# Nanobody variants against a fasciclin domain-containing protein

The target is a fasciclin domain-containing protein from Bacteroidota.

Target sequence: MSTILQLANADRNLSTLIKGLKASNLEETLNGIGPFTILAPVNLAFGNLTLPDTFDNMIKQSTNNSKLSDILTYHVITGKKLLKDFKDGQKLQTVNGKELAVTVKDGVVRINGAKILSRDRQGSNGVVHSIDAVNLPTP

Starting nanobody, numbered sequentially along the chain: EVQLVESGGGLVQPGRSLTLSCAASGFESSAYPNGWYRQAPGKQRELVAAIDDDWTNYADSVKGRFTISRDNAKNSIYLQMNSLRPEDTALYYCAALRHIGVKLYWGQGTQVTVSS

Modelled complex:
Amino acid sequence: MSTILQLANADRNLSTLIKGLKASNLEETLNGIGPFTILAPVNLAFGNLTLPDTFDNMIKQSTNNSKLSDILTYHVITGKKLLKDFKDGQKLQTVNGKELAVTVKDGVVRINGAKILSRDRQGSNGVVHSIDAVNLPTP
Amino acid sequence: EVQLVESGGGLVQPGRSLTLSCAASGFESSAYPNGWYRQAPGKQRELVAAIDDDWTNYADSVKGRFTISRDNAKNSIYLQMNSLRPEDTALYYCAALRHIGVKLYWGQGTQVTVSS
Repeated sequence: MSTILQLANADRNLSTLIKGLKASNLEETLNGIGPFTILAPVNLAFGNLTLPDTFDNMIKQSTNNSKLSDILTYHVITGKKLLKDFKDGQKLQTVNGKELAVTVKDGVVRINGAKILSRDRQGSNGVVHSIDAVNLPTP
Repeated sequence: EVQLVESGGGLVQPGRSLTLSCAASGFESSAYPNGWYRQAPGKQRELVAAIDDDWTNYADSVKGRFTISRDNAKNSIYLQMNSLRPEDTALYYCAALRHIGVKLYWGQGTQVTVSS
């Protein structure tokens, strides 16, 4: 059974996320003990970001970039959370230490407004859900 | 202070069994995912087994041979290693995952050597 990073790496729509995880040195950790749930922004979601620098430039400059790590760890929850486990009004604790808010309306689950697109991809060490926007941690 | 102290390593012949123990202190090991990693000389450290409540995960190379368990009353984590092979020779580390960060608490390691 594939790990969650192997599942994400096989998905061409998650290639920007994978580049970021490699640049921030999170691969070894996310291949580790687990379980984890990754809320994985698709490539288009990264293209829609308005940042002082492009996400690709952050990756290129970022062997020690704390902002890249802060963004990426905001998309990782410890524990195995399937779609059915998300409840309207729920707060999710992230690896970043800051919370995400769940809303559920008309069967659509959103995490800080980002819509879950593909769900419940289970690997040996957790779950991957793709989302249509990058959640940025507030200062 | 969080500490993890491994014990139970040694020299064993191929095909034999060994039980590694990890005594945790300064935290409740049951509150976090725990695991065992190993590192052979000249190789990258790899996950061997992980446990979180009733969930367990094993490296493909050890499935069916190794079993991770916890004894919450003793605040201890165990790795039962059966049918040992020379390629299992490594320094074995107990680890606990912090759920606020992805950083691990590590032990000092215990050496397992499988040789004729």

All structures and outcomes below are computed predictions, and none has been tested in the laboratory.

Round 1. V102L lengthens a side chain in the binder's CDR3 loop that rests against target Thr29 and Val95. Predicted affinity rises, and the variant becomes the parent sequence, on which further replacements are made. Leu102 keeps both contacts and also reaches target Phe36, so it probably fills this largely hydrophobic patch more completely. Elsewhere, binder Asp60 gains a hydrogen bond to the backbone of target Met1, and binder Ile100 meets target Gly97.

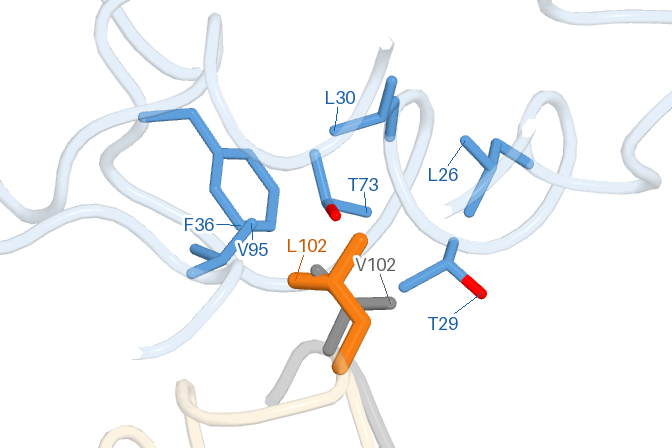
V102L near target Thr29, Phe36 and Val95, with the old side chain in gray, the new one in orange and target residues in blue. Each close-up shows one of several predicted models, with close polar atoms joined by dashes; the description keeps to bonds found in a majority of the models.

Round 2. D52Y puts an aromatic ring in CDR2, where the binder's aspartate lies against target Pro35. Computed binding is essentially unchanged, so the parent sequence stays. Tyr52 touches the same proline and finds no additional partner, which may be why the larger side chain adds little.

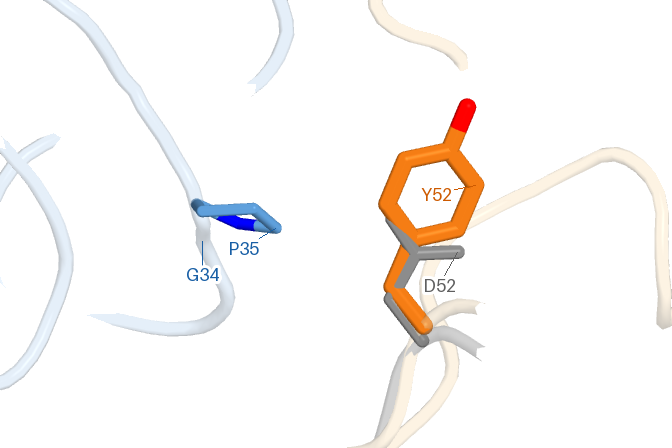
D52Y beside target Gly34 and Pro35.

Round 3. L104H replaces a CDR3 leucine that only grazes target Thr29 and Ile33. The variant ranks about level with the parent sequence and is set aside. His104 brushes the same residues just as lightly, suggesting a peripheral position. Binder His99 gains a hydrogen bond to target Thr78, while binder Asp60 loses its bond to target Met1.

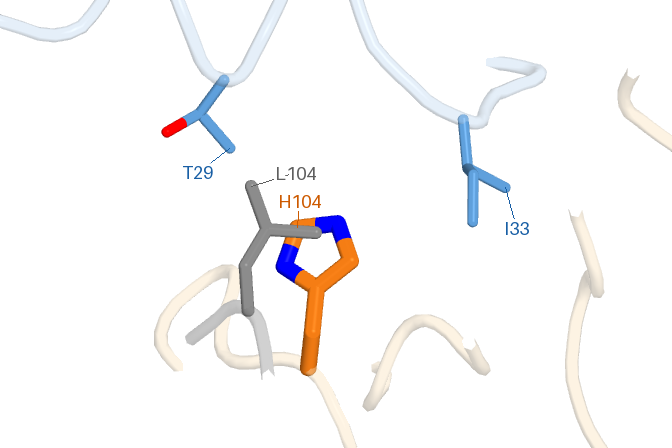
L104H beside target Thr29 and Ile33.

Round 4. D52W/W55I alters CDR2, where Asp52 touches target Pro35 and Trp55 covers target Gly34, Pro35 and Asn125. The pair ranks far worse and is dropped. The nanobody can no longer be placed reliably on the target, so there are no new contacts to interpret. Losing the broad surface of Trp55 could be responsible, as could crowding from Trp52.

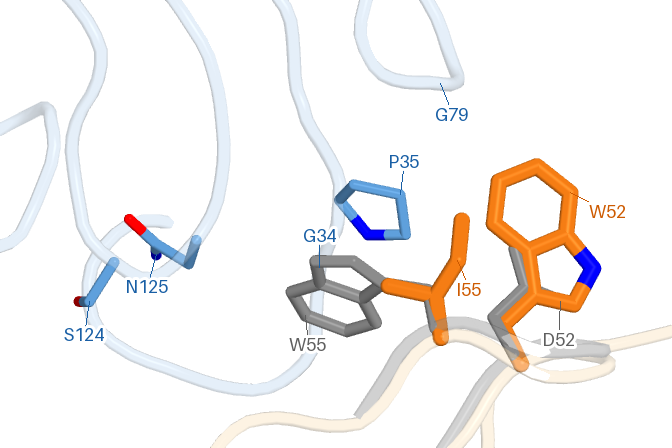
D52W/W55I laid onto the parent sequence's pose, near target Gly34, Pro35 and Asn125.

Round 5. G35Y/G101Y gives large side chains to two binder glycines. Gly35 in CDR1 scarcely reaches target Ile33, and Gly101 in CDR3 forms a backbone-to-backbone hydrogen bond with target Val95. Computed binding goes down sharply, and neither replacement is kept. Again the model finds no dependable binding arrangement. Glycine often occupies tight spaces, so one or both tyrosines may lack room.

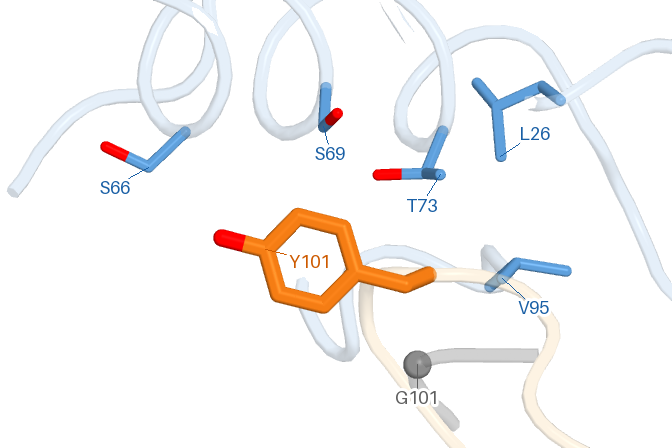
G101Y with target Leu26, Thr73 and Val95.

Round 6. P33S exchanges a CDR1 proline, which leans on target Ile33, for a small polar residue. The modelled interaction gets stronger, and Ser33 joins the parent sequence. The serine hydrogen-bonds to the backbone of target Gly34, although binder Asp60 loses its bond to target Met1. Proline cannot donate a hydrogen bond, so serine is plausibly a better partner for this accessible stretch of backbone.

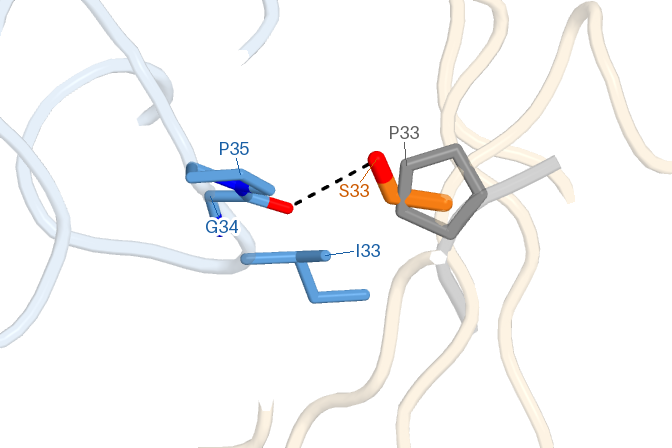
P33S beside target Ile33, Gly34 and Pro35.

Round 7. D52Y/H99R changes binder Asp52, against target Pro35, and His99 in CDR3, against target Thr78. This variant outperforms the parent sequence in silico, and both replacements are carried forward. Each new residue keeps its predecessor's partner. The bond from binder Asp60 to target Met1 returns, while binder Ile100 leaves target Gly97. These contacts do not clearly explain the gain. D52Y alone was neutral in round 2, but that was before Ser33 arrived, so neither replacement can take sole credit.

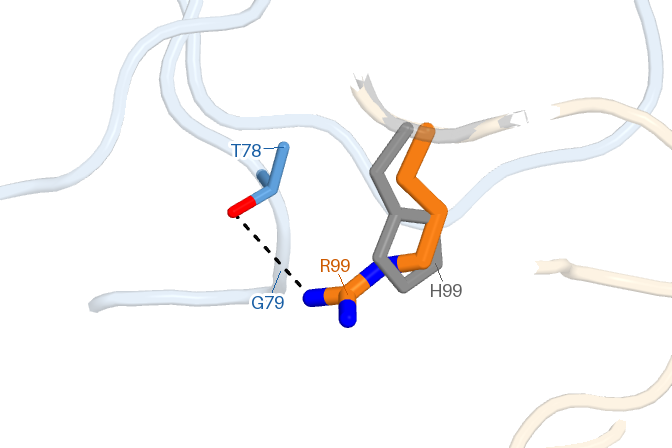
H99R near target Thr78 and Gly79.

Round 8. R99L removes the positive charge from the binder residue lying against target Thr78. Predicted affinity holds about steady, and the parent sequence keeps arginine. Leu99 also contacts Thr78, which suggests that this contact does not depend on charge.

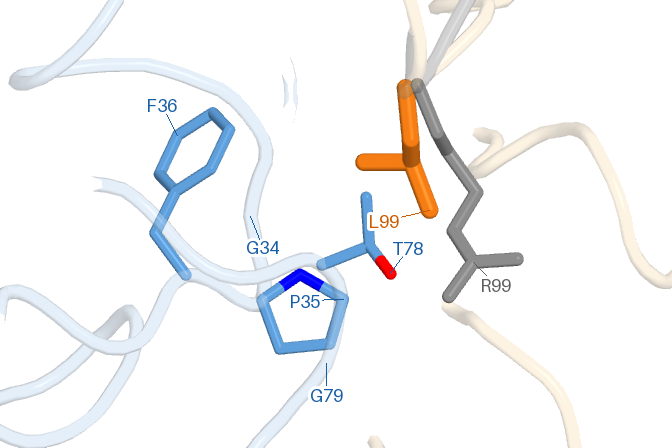
R99L with target Pro35, Phe36 and Thr78.

Round 9. L97Y/R99Y places two tyrosines in CDR3, where Leu97 touches target Ile33 and Phe36, and Arg99 touches target Thr78. The modelled interaction gets much weaker, and the pair is discarded. Tyr97 keeps the old partners and adds packing and a backbone hydrogen bond at target Thr29. Tyr99 spreads across target Pro35, Phe36, Thr78 and Val95, bonding to the Pro35 backbone. Despite further gains nearby, binder Tyr37, Leu47 and Trp55 lose their packing with target Ile33, Gly32 and Asn125, respectively. The bulky rings may win local contacts at the expense of the wider fit.

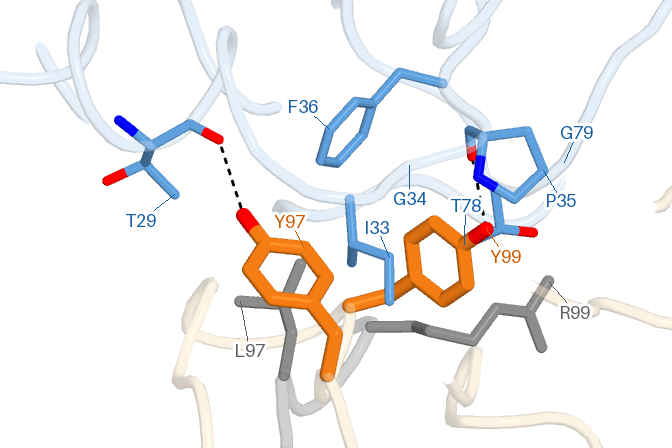
L97Y/R99Y among target Thr29, Ile33, Pro35, Phe36 and Thr78.

Round 10. L102T puts a shorter, more polar residue where the binder's leucine meets target Thr29, Phe36 and Val95. Predicted affinity falls steeply, so leucine stays. Thr102 still touches Thr29 and Val95 but misses Phe36, while binder Trp55 gains contact with target Ile33. Valine also fell short of Phe36, supporting the idea that hydrophobic reach to this ring matters.

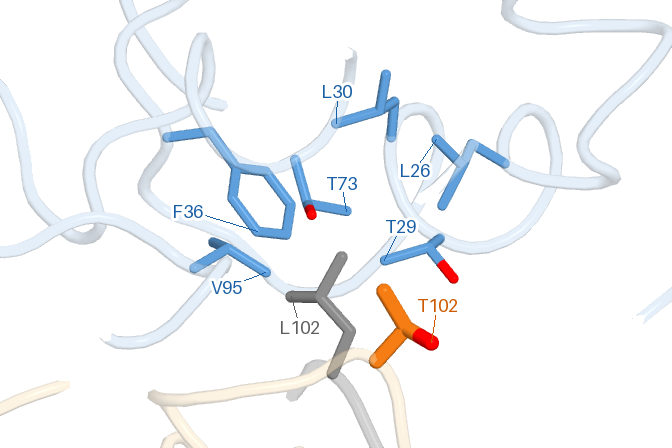
L102T facing target Thr29, Phe36 and Val95.

Round 11. Y52F removes the hydroxyl from the binder ring resting on target Pro35. The ranking hardly moves, and tyrosine remains in the parent sequence. Phe52 makes the same contact, so the hydroxyl appears dispensable.

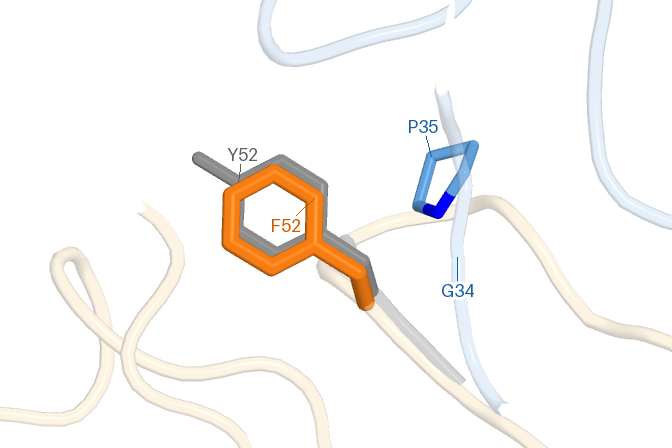
Y52F next to target Gly34 and Pro35.

Round 12. S33I/G101V introduces branched hydrophobic side chains at binder Ser33 and Gly101, which hydrogen-bond to the backbones of target Gly34 and Val95, respectively. The variant underperforms in silico by a wide margin and is not kept. The binder's new Ile33 touches target Ile33, Gly34 and Phe36 but lacks the serine's hydrogen bond, whereas Val101 preserves its backbone bond. The nanobody shifts on the target, with binder Tyr37 losing its packing against target Ile33 and binder Asp60 its bond to target Met1. Added bulk at either site could cause this movement.

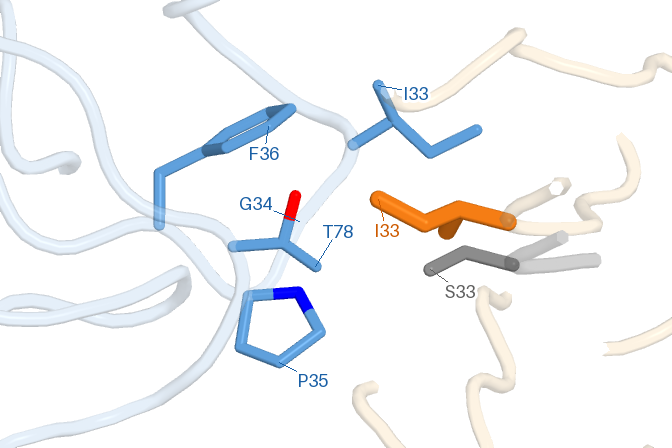
S33I against target Ile33, Gly34 and Phe36.

Round 13. S33G/Y52H replaces the binder serine bonded to target Gly34 and the tyrosine lying on target Pro35. Computed binding goes down, leaving the parent sequence in place. Gly33 only skims target Ile33, and His52 makes faint contact with target Gly34 and Pro35. Binder Arg99 gains hydrogen bonds to the backbone of those last two residues, but binder Leu47 comes away from target Ile33. The missing serine bond, the looser proline contact or both may account for the decline.

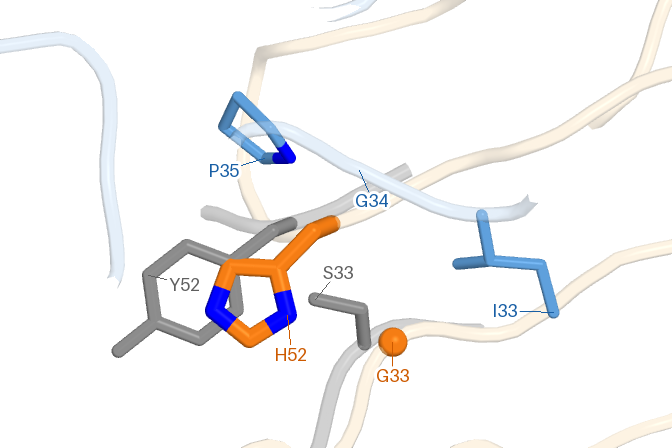
S33G/Y52H near target Ile33, Gly34 and Pro35.

Round 14. Y52G strips away the binder side chain that contacts target Pro35. The design ranks far worse and is set aside. Gly52 makes no consistent contact with the target. Since aspartate and phenylalanine each matched tyrosine in earlier comparisons, the likely need is for a side chain that reaches Pro35, aromatic or not. Glycine may also make CDR2 too flexible.

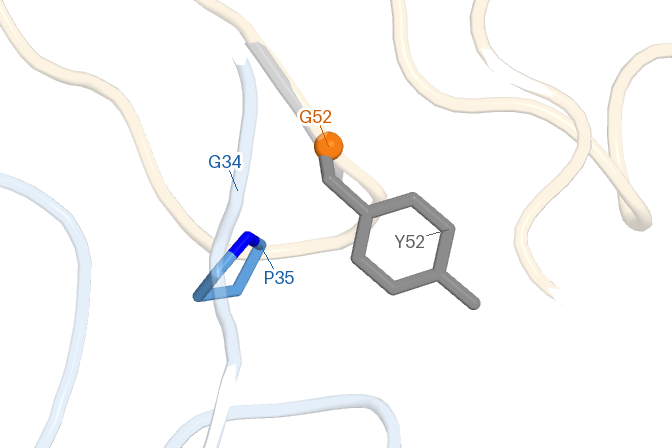
Y52G beside target Gly34 and Pro35.

Round 15. S33Y swaps the binder's small hydrogen-bonding partner for target Gly34 for a hydroxyl on a large ring. Predicted affinity falls a long way, and serine is retained. Tyr33 lies along target Ile33 through Phe36 and bonds to the backbones of target Pro35 and Gly79 instead of Gly34. Binder Asn57 also gains a bond to the backbone of target Ser124. The added contacts do not explain the loss, though the ring may be too large to sit here without strain.

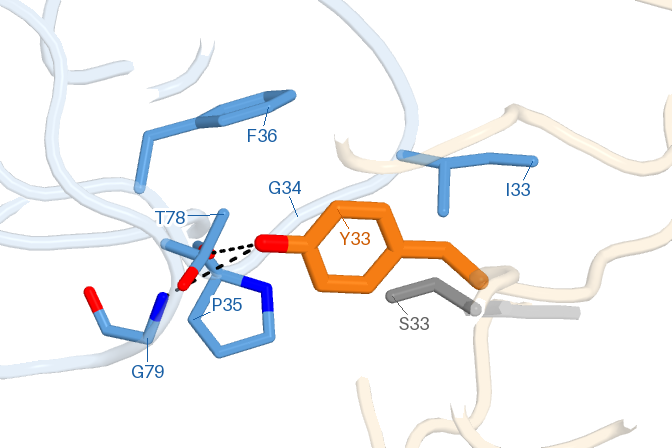
S33Y with target Ile33, Gly34, Pro35, Phe36 and Gly79.

Round 16. L97V shortens the CDR3 side chain that spans target Ile33 and Phe36. The modelled interaction gets weaker, so the parent sequence keeps leucine. Val97 holds on to Ile33 but no longer reaches Phe36, again pointing to the value of covering that ring.

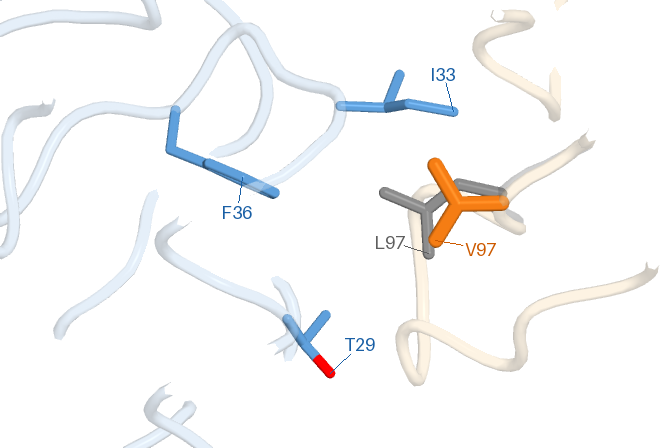
L97V near target Thr29, Ile33 and Phe36.

The best design overall is the parent sequence established in round 7. It carries P33S/D52Y/H99R/V102L, ranks far better than the start and has a confidently predicted interface.

Final nanobody: EVQLVESGGGLVQPGRSLTLSCAASGFESSAYSNGWYRQAPGKQRELVAAIYDDWTNYADSVKGRFTISRDNAKNSIYLQMNSLRPEDTALYYCAALRRIGLKLYWGQGTQVTVSS

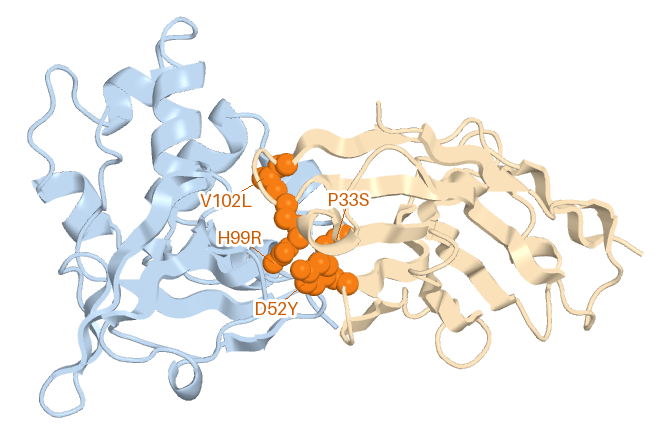
The final complex, with the target in pale blue, the binder in pale orange and side chains that differ from the start as orange spheres.

The predictions favor a binder that wraps the target's stretch from Gly32 to Phe36 and extends CDR3 to target Val95. Binder Tyr37, Leu47, Ala50 and Leu97 surround target Ile33, while binder Trp55 covers target Gly34, Pro35 and Asn125. The clearest preference is for leucine at binder positions 97 and 102, where it reaches target Phe36 and the shorter residues tried do not.

At binder position 33, the favored residue is serine, small and able to bond to the backbone of target Gly34. Position 52 appears to need a side chain against target Pro35, with tyrosine and phenylalanine serving about equally. Position 99 accepts arginine or leucine, and position 104 leucine or histidine.

The predictions argue against glycine at binder position 52 and tyrosine at 33. Enlarging binder Gly35, Leu97 or Gly101, or replacing Trp55, also calls for caution, although those changes were tried only in pairs. On this target, the predictions favor side chains that fit the existing interface over bulky ones that merely add contacts.